Fitting a nanobody to a short subunit dehydrogenase

A tyrosine on a strand flanked by helices marks this site on the target, a short subunit dehydrogenase from Hyphomicrobiales. All structures and binding effects described here come from computation, not experiment.

Target: MIKDKVIIITGASSGIGEATAKQLASKGGKVVLGARRIDKLKQISEDIVAAGGQAVYQELDVTNPAHSKAIAALAQESFGRVDAIFLMPASCRHRRFRPLR

Starting nanobody: QVQLQESGGGLVQPGGSLRLSCAASGSSISDYLMGWYRQDPGKGRELVALIKPSGSINYAGSVKGRFTISRDNAKNTVYLEMSSLKPEDTAVYYCNALLHYKDYGSAYFWGQGTQVTVSS

Co-folded model of the target and the binder:
């Protein structure tokens, strides 16, 4: 079911995002990784490709419409389609109680 | 930006051999992860072989022992030596380059493809 599906994953540098990306890629999914942490995305992408999967990545700030358009274009250019977008949660309750983040 | 042009495809009998070439231009391939993928009509592209800048190689299980990927950075070219060809190897073969842009992301670059047909 996942084989050959092209999946954009937002928040892909989170622990849940990384695990999801690797699991989908191991099942033959083609993953397009988006997050603000480029260094982390690069490492996740390299792990996936080394395991025989397919991954590309790009900086993604979900509040920036240009970034959303760019990652959709990357998916189209790299894999020819977009089948799904996984929105990884980025909730952190401690951030609401701190004076500055 | 790199541009890729495949050549060497054709019609071959089962058990035969072919050598595919992928000539790159516009950029040196020395820093790229280079690969070969193949595609049947109406299906997605499947991995055949990868070669890292370091020289490390990975093959799909279905071609291991029969296909050999190599790179010649001086000629800016990647090769796929195919032997013991089977009808199941019939496909359009695409050369691929994966580049990491340090502060931006990554991208795949694709050639136009070359047809390999294995038919008795």
């Amino acid at each position: 079911m996942i084989k050959d599906k092209v999946i954009i994953i937002t928040g892909a540098s989170s622990g849940i995002g990384e695990a999801t990306a690797k699991q989908l890629a191991s099942k033959g999914g083609k993953v397009v990784l988006g997050a603000r942490r480029i260094d982390k995305l690069k490492q996740i992408s390299e792990d996936i490709v080394a395991a025989g999967g397919q991954a590309v990545y790009q900086e993604l700030d979900v509040t920036n419409p240009a970034h959303s358009k760019a990652i959709a274009a990357l998916a189209q250019e790299s894999f020819g389609r977009v089948d799904a977008i996984f929105l990884m949660p980025a909730s952190c309750r401690h951030r609401r109680f701190r004076p500055l983040r | 930006q790199v541009q890729l042009q495949e050549s060497g495809g054709g019609l071959v009998q089962p058990g035969g051999s072919l050598r595919l070439s992928c000539a790159a231009s516009g950029s040196s391939i020395s820093d790229y992860l280079m690969g070969w993928y193949r595609q049947d009509p109406g299906k997605g592209r499947e991995l055949v072989a990868l070669i890292k800048p370091s020289g490390s190689i990975n093959y799909a299980g279905s071609v291991k022992g029969r296909f050999t990927i190599s790179r010649d950075n001086a000629k800016n070219t990647v090769y796929l030596e195919m032997s013991s060809l089977k009808p199941e190897d019939t496909a359009v073969y695409y050369c691929n380059a994966l580049l990491h842009y340090k502060d931006y992301g990554s991208a795949y670059f694709w050639g136009q493809g070359t047809q390999v047909t294995v038919s008795s």

Numbering is sequential along each chain. The binder's CDR3 loop lies along target strand Ala55 to Glu59, with binder His100 and Ser106 meeting target Tyr57. Each round modifies the incumbent, the best design so far, and only improvements carry forward.

Round 1. What does Leu99→Arg, in CDR3, do to binding?

Result: It greatly strengthens predicted binding and is kept. Neither side chain holds a steady target contact. Binder framework residues Gly44 and Arg45 gain backbone hydrogen bonds to target Asp4 and Gln54, respectively, so the benefit may be indirect.

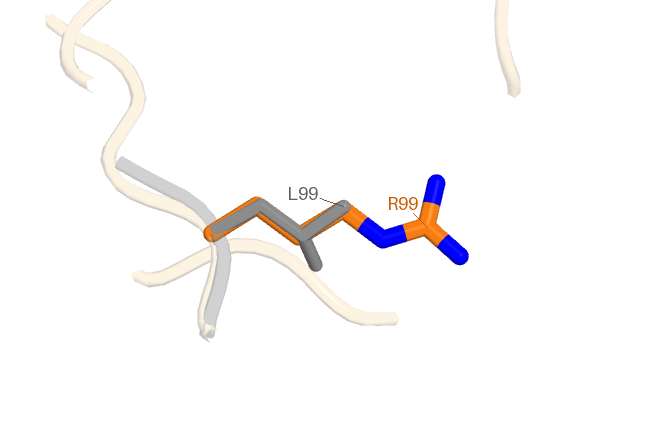
Leu99→Arg, with the old side chain gray and the new orange; target residues, blue in close-ups, are too distant to appear. Here and below, any dashes link polar atoms that lie close in one sampled model; the text counts only contacts that most of the models share.

Round 2. Would the CDR3 variant Tyr104→Leu bind less well than the incumbent?

Result: Yes, much less well, by prediction. Both residues form a backbone-to-backbone hydrogen bond with target Glu59, so the contacts leave the drop unexplained.

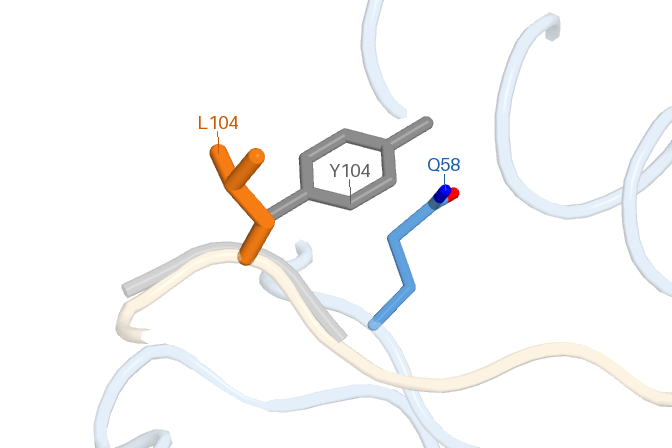
Tyr104→Leu near target Gln58.

Round 3. Claim: Ser54→Asp in CDR2 plus Ala107→Arg in CDR3 makes a better binder. Agree or disagree?

Result: Agree, it is predicted to bind better, and both are kept. Position 54 has no steady contact before or after. Ala107 only grazes target Val56 and Leu74, whereas the longer arginine hydrogen-bonds to Gln58 and rests against Leu74. Binder Tyr108 loses contact with target Ser78. This round alone cannot divide the credit.

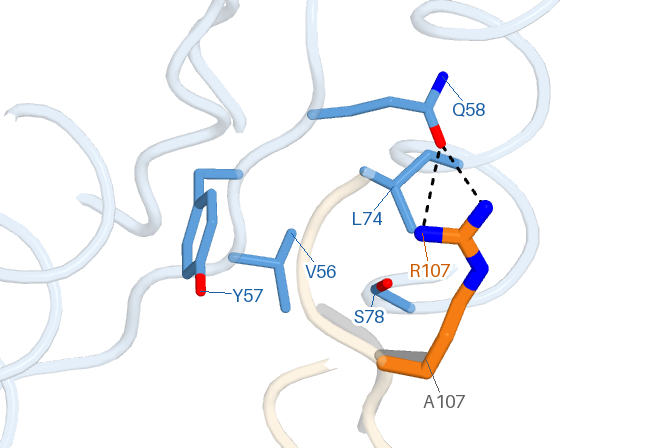
Ala107→Arg beside target Val56, Gln58 and Leu74.

Round 4. How does Tyr108→Phe, in CDR3, affect binding?

Result: It weakens predicted binding. The ring still lies against target Ala55, Val56 and Phe79, but removing the hydroxyl removes a hydrogen bond to the Ala55 backbone, apparently with nothing to compensate.

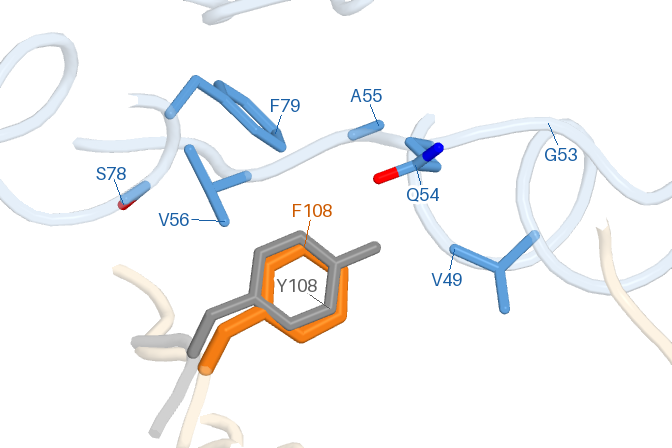
Tyr108→Phe beside target Ala55, Val56 and Phe79.

Round 5. Would the CDR3 variant His100→Asp bind less well than the incumbent?

Result: Yes, modelled binding is weaker. Aspartate retains histidine's packing with target Lys42 and Tyr57 and a hydrogen bond to Tyr57, while binder Tyr108 regains target Ser78. The new carboxylate forms a salt bridge with Lys42 but sits near negatively charged Glu46, and that repulsion may outweigh the attraction.

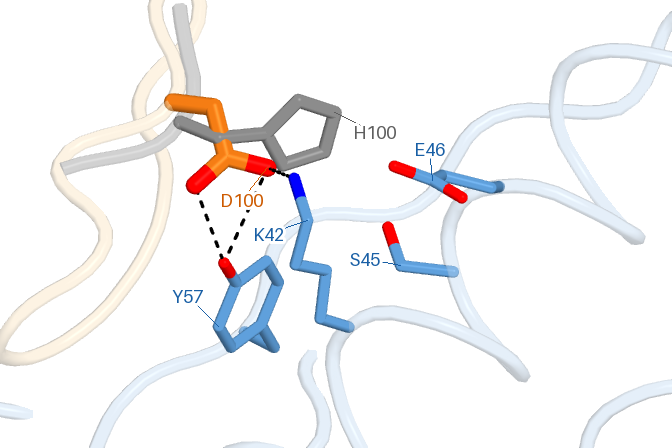
His100→Asp among target Lys42, Glu46 and Tyr57.

Round 6. Claim: Ser106→Leu, in CDR3, improves on the incumbent. Agree or disagree?

Result: Disagree; it is predicted to bind far worse. Serine nestles against target Tyr57 and hydrogen-bonds to its backbone through both main chain and hydroxyl. Leucine is bulkier and lacks that hydroxyl, a likely handicap, though this variant cannot be placed reliably on the target.

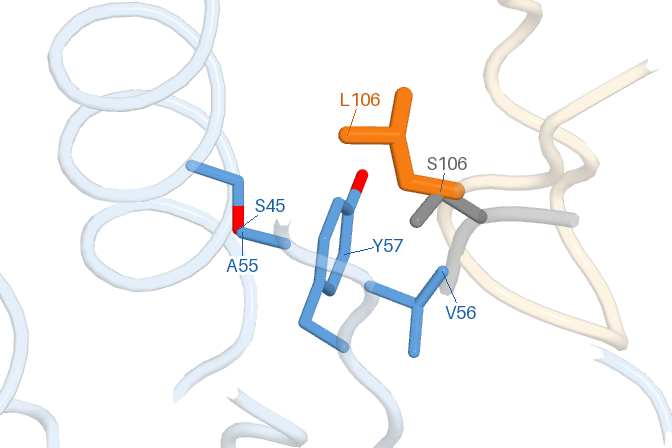
Ser106→Leu beside target Val56 and Tyr57.

Round 7. What does Leu98→Phe, in CDR3, do to binding?

Result: It sharply weakens predicted binding. Leucine brushes target Val49, Ala55 and Val56, and phenylalanine only the latter pair. The rigid ring may fit poorly, but such faint contacts explain little.

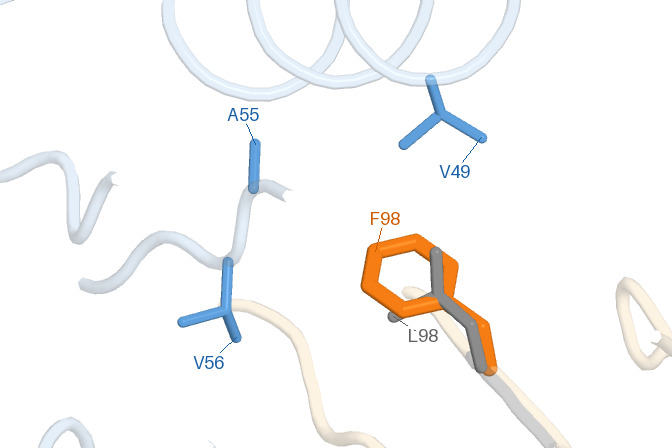
Leu98→Phe near target Val49, Ala55 and Val56.

Round 8. Would Ser106→Gly bind less well than the incumbent?

Result: Yes, far less well in the model. The main-chain bond with target Tyr57 survives, but the hydroxyl bond and packing vanish. Elsewhere, binder Leu33, His100 and Arg107 gain contacts with target Val49, Glu46 and Glu77, while binder Tyr37, Gly44 and Asn58 lose theirs with Gln54, Asp4 and Ala50. This reshuffling suggests serine helps seat the binder.

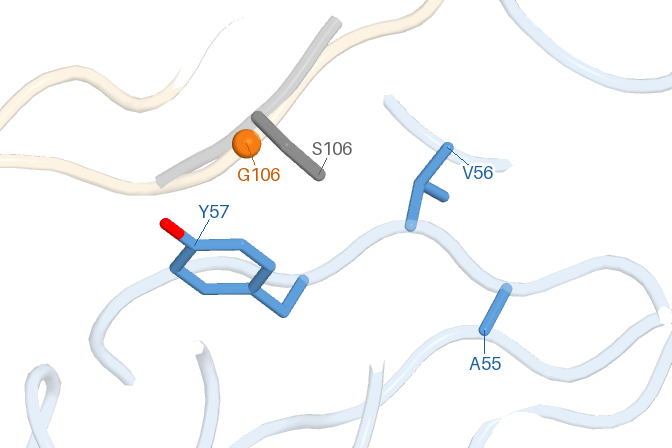
Ser106→Gly beside target Ala55, Val56 and Tyr57.

Round 9. Claim: Arg107→Ser makes a better binder. Agree or disagree?

Result: Disagree; predicted binding is worse. Serine merely skims target Val56, Leu74 and Ser78, giving up the Gln58 hydrogen bond and close Leu74 contact. With Asp54 unchanged, this suggests arginine's reach has value of its own.

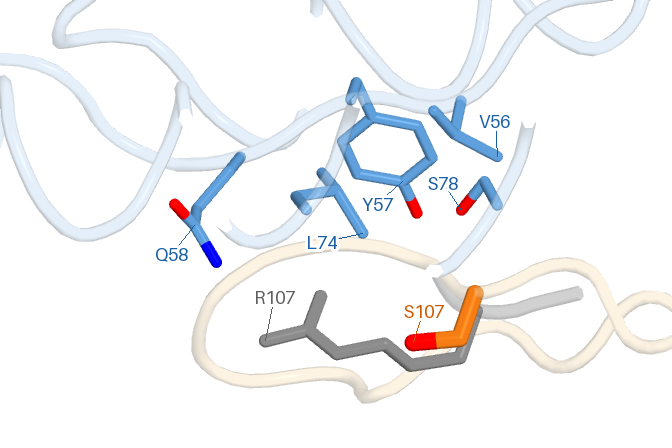
Arg107→Ser near target Gln58, Leu74 and Ser78.

Round 10. How does Tyr108→Ile affect binding?

Result: It greatly strengthens predicted binding and is kept. Isoleucine gives up tyrosine's contacts with target Ala55 and Phe79, settling against Val56 and Ser78. Binder His100 and Trp110 gain packing with target Glu46 and Gln54, while binder Arg45 loses its Gln54 bond. Phenylalanine also lacks the Ala55 hydrogen bond, so isoleucine's advantage probably lies in a compact, branched shape that lets neighbors fit better.

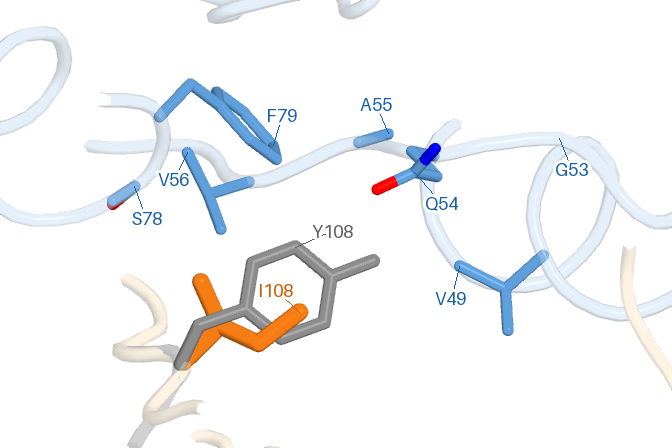
Tyr108→Ile among target Ala55, Val56, Ser78 and Phe79.

Round 11. Would Tyr104→Val bind less well than the incumbent?

Result: No, about as well by prediction, so tyrosine stays. The bond with target Glu59 persists, as it uses only backbone atoms.

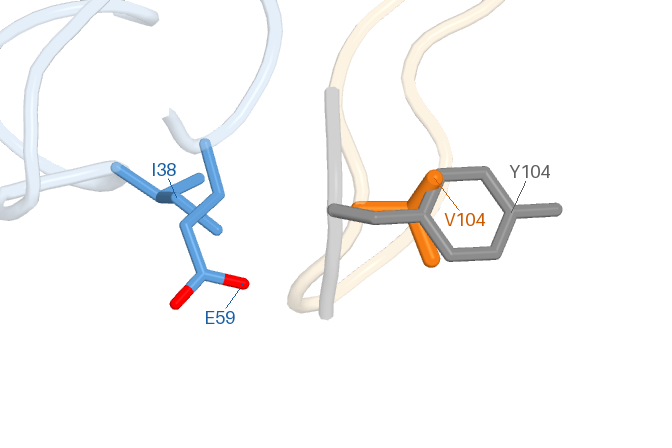
Tyr104→Val near target Ile38 and Glu59.

Round 12. Claim: Tyr104→Trp improves on the incumbent. Agree or disagree?

Result: Disagree; predicted binding is about equal, and tyrosine stays. The backbone bond to target Glu59 holds, though binder His100 loses its packing with target Glu46. Both small and large side chains are tolerated, so size does not explain leucine's result on an earlier incumbent.

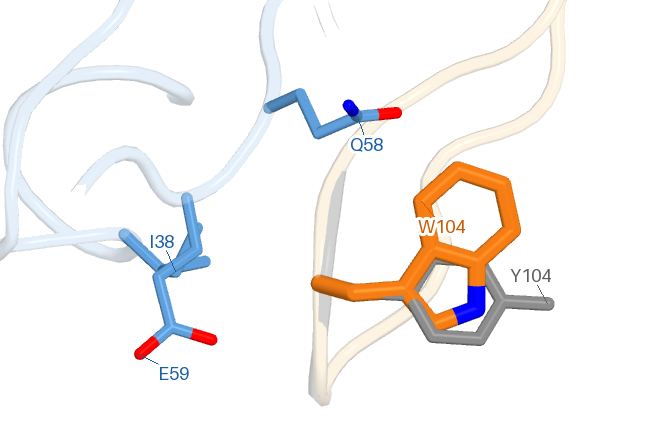
Tyr104→Trp near target Ile38, Gln58 and Glu59.

Round 13. What do Asn58→Ser in CDR2 and Gly105→Pro in CDR3 together do to binding?

Result: They weaken predicted binding greatly. In the incumbent, Asn58 hydrogen-bonds to the backbone of target Ala50, and Gly105 lightly contacts Ile38, Tyr57 and Gln58. The variant's placement is too uncertain to interpret. Serine may be too short, or proline may distort the loop, but neither can be singled out.

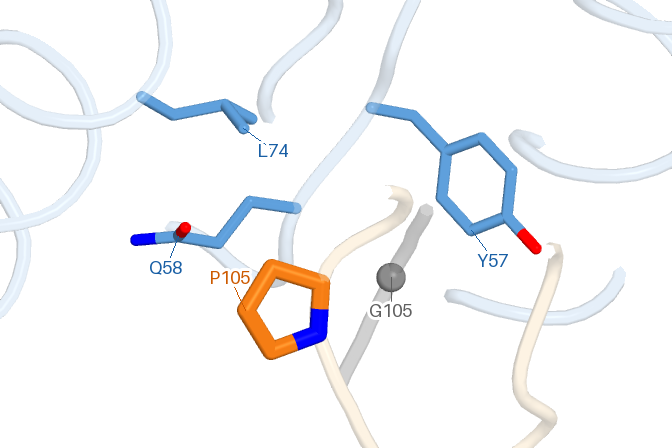
Gly105→Pro near target Tyr57, Gln58 and Leu74.

Round 14. Would Ser106→Asn bind less well than the incumbent?

Result: Yes, it is expected to bind much less well. Asparagine preserves serine's bonding and packing with target Tyr57 and adds contact with Val56, while binder His100 loses target Glu46. Taken with leucine and glycine, this suggests the position needs small size as well as hydrogen bonding.

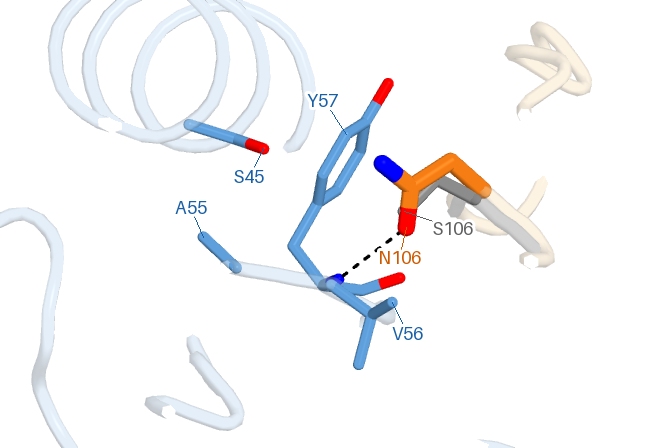
Ser106→Asn beside target Val56 and Tyr57.

Round 15. Claim: His100→Arg makes a better binder. Agree or disagree?

Result: Disagree; computed binding is worse. Arginine still lies against target Lys42, Glu46 and Tyr57 but loses the Tyr57 hydrogen bond. Since aspartate also falls short, a largely neutral histidine may best suit a spot between opposite charges.

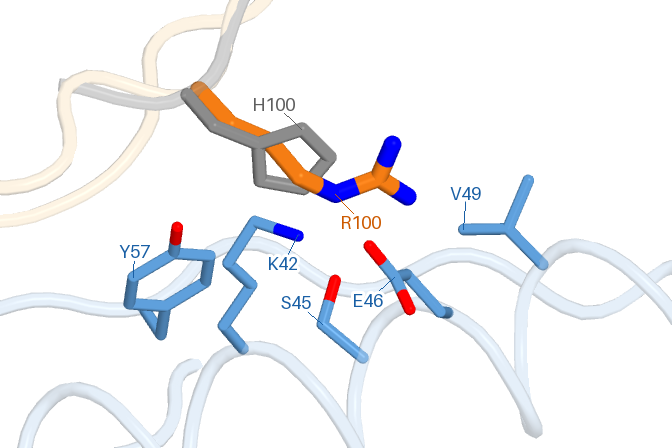
His100→Arg among target Lys42, Glu46 and Tyr57.

Round 16. How does Asn58→Trp affect binding?

Result: It markedly weakens predicted binding. The hydrogen bond to target Ala50 gives way to contact with Gly52. Binder Leu50, His100 and Trp110 lose packing with target Val49, Glu46 and Gln54, suggesting the bulky ring displaces the binder.

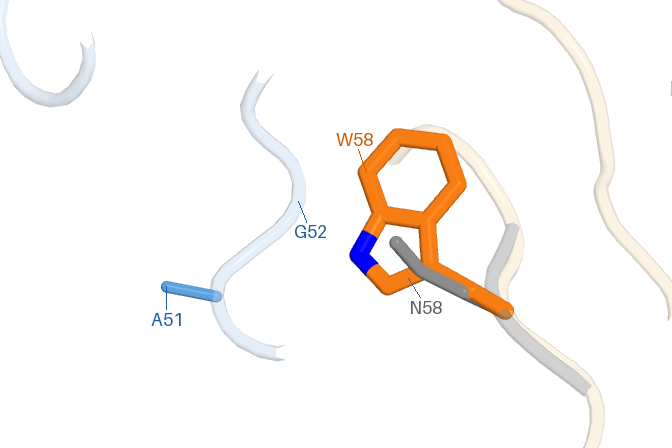
Asn58→Trp near target Ala51 and Gly52, with the old binder overlaid on the new pose.

The best design overall comes from round 10 and carries Ser54→Asp, Leu99→Arg, Ala107→Arg and Tyr108→Ile. Its interface is modelled with confidence, and it is predicted to bind far better than the start.

Final nanobody: QVQLQESGGGLVQPGGSLRLSCAASGSSISDYLMGWYRQDPGKGRELVALIKPDGSINYAGSVKGRFTISRDNAKNTVYLEMSSLKPEDTAVYYCNALRHYKDYGSRIFWGQGTQVTVSS

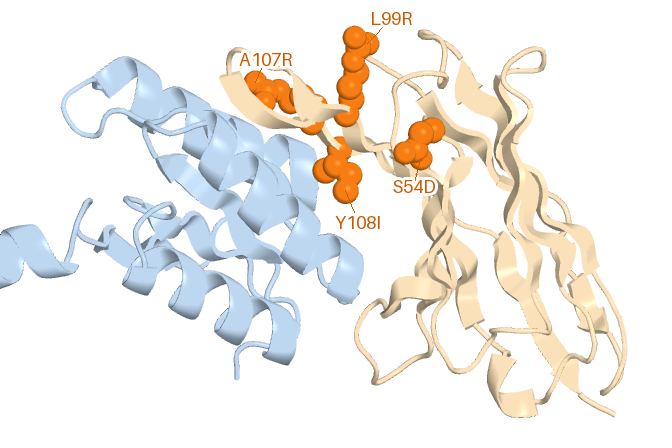
The final complex, with the target pale blue, the binder pale orange and side chains that differ from the start as orange spheres.

The predictions favor a binder whose CDR3 pairs with the target strand through backbone bonds at binder positions 104 and 106. Around target Tyr57, they favor a small hydroxyl-bearing serine at 106 and a hydrogen-bonding histidine at 100. They prefer a long arginine at 107, reaching target Gln58 and Leu74, and a branched isoleucine at 108, against Val56 and Ser78. Binder Asn58 bonds to target Ala50, and binder Tyr37 and Trp110 support the interface at target Gln54. Arginine is favored at 99 despite making no steady contact.

The predictions discourage any tested departure from serine at 106, aspartate or arginine at 100, phenylalanine at 98 or 108, leucine at 104, tryptophan at 58, and Ser58 combined with Pro105.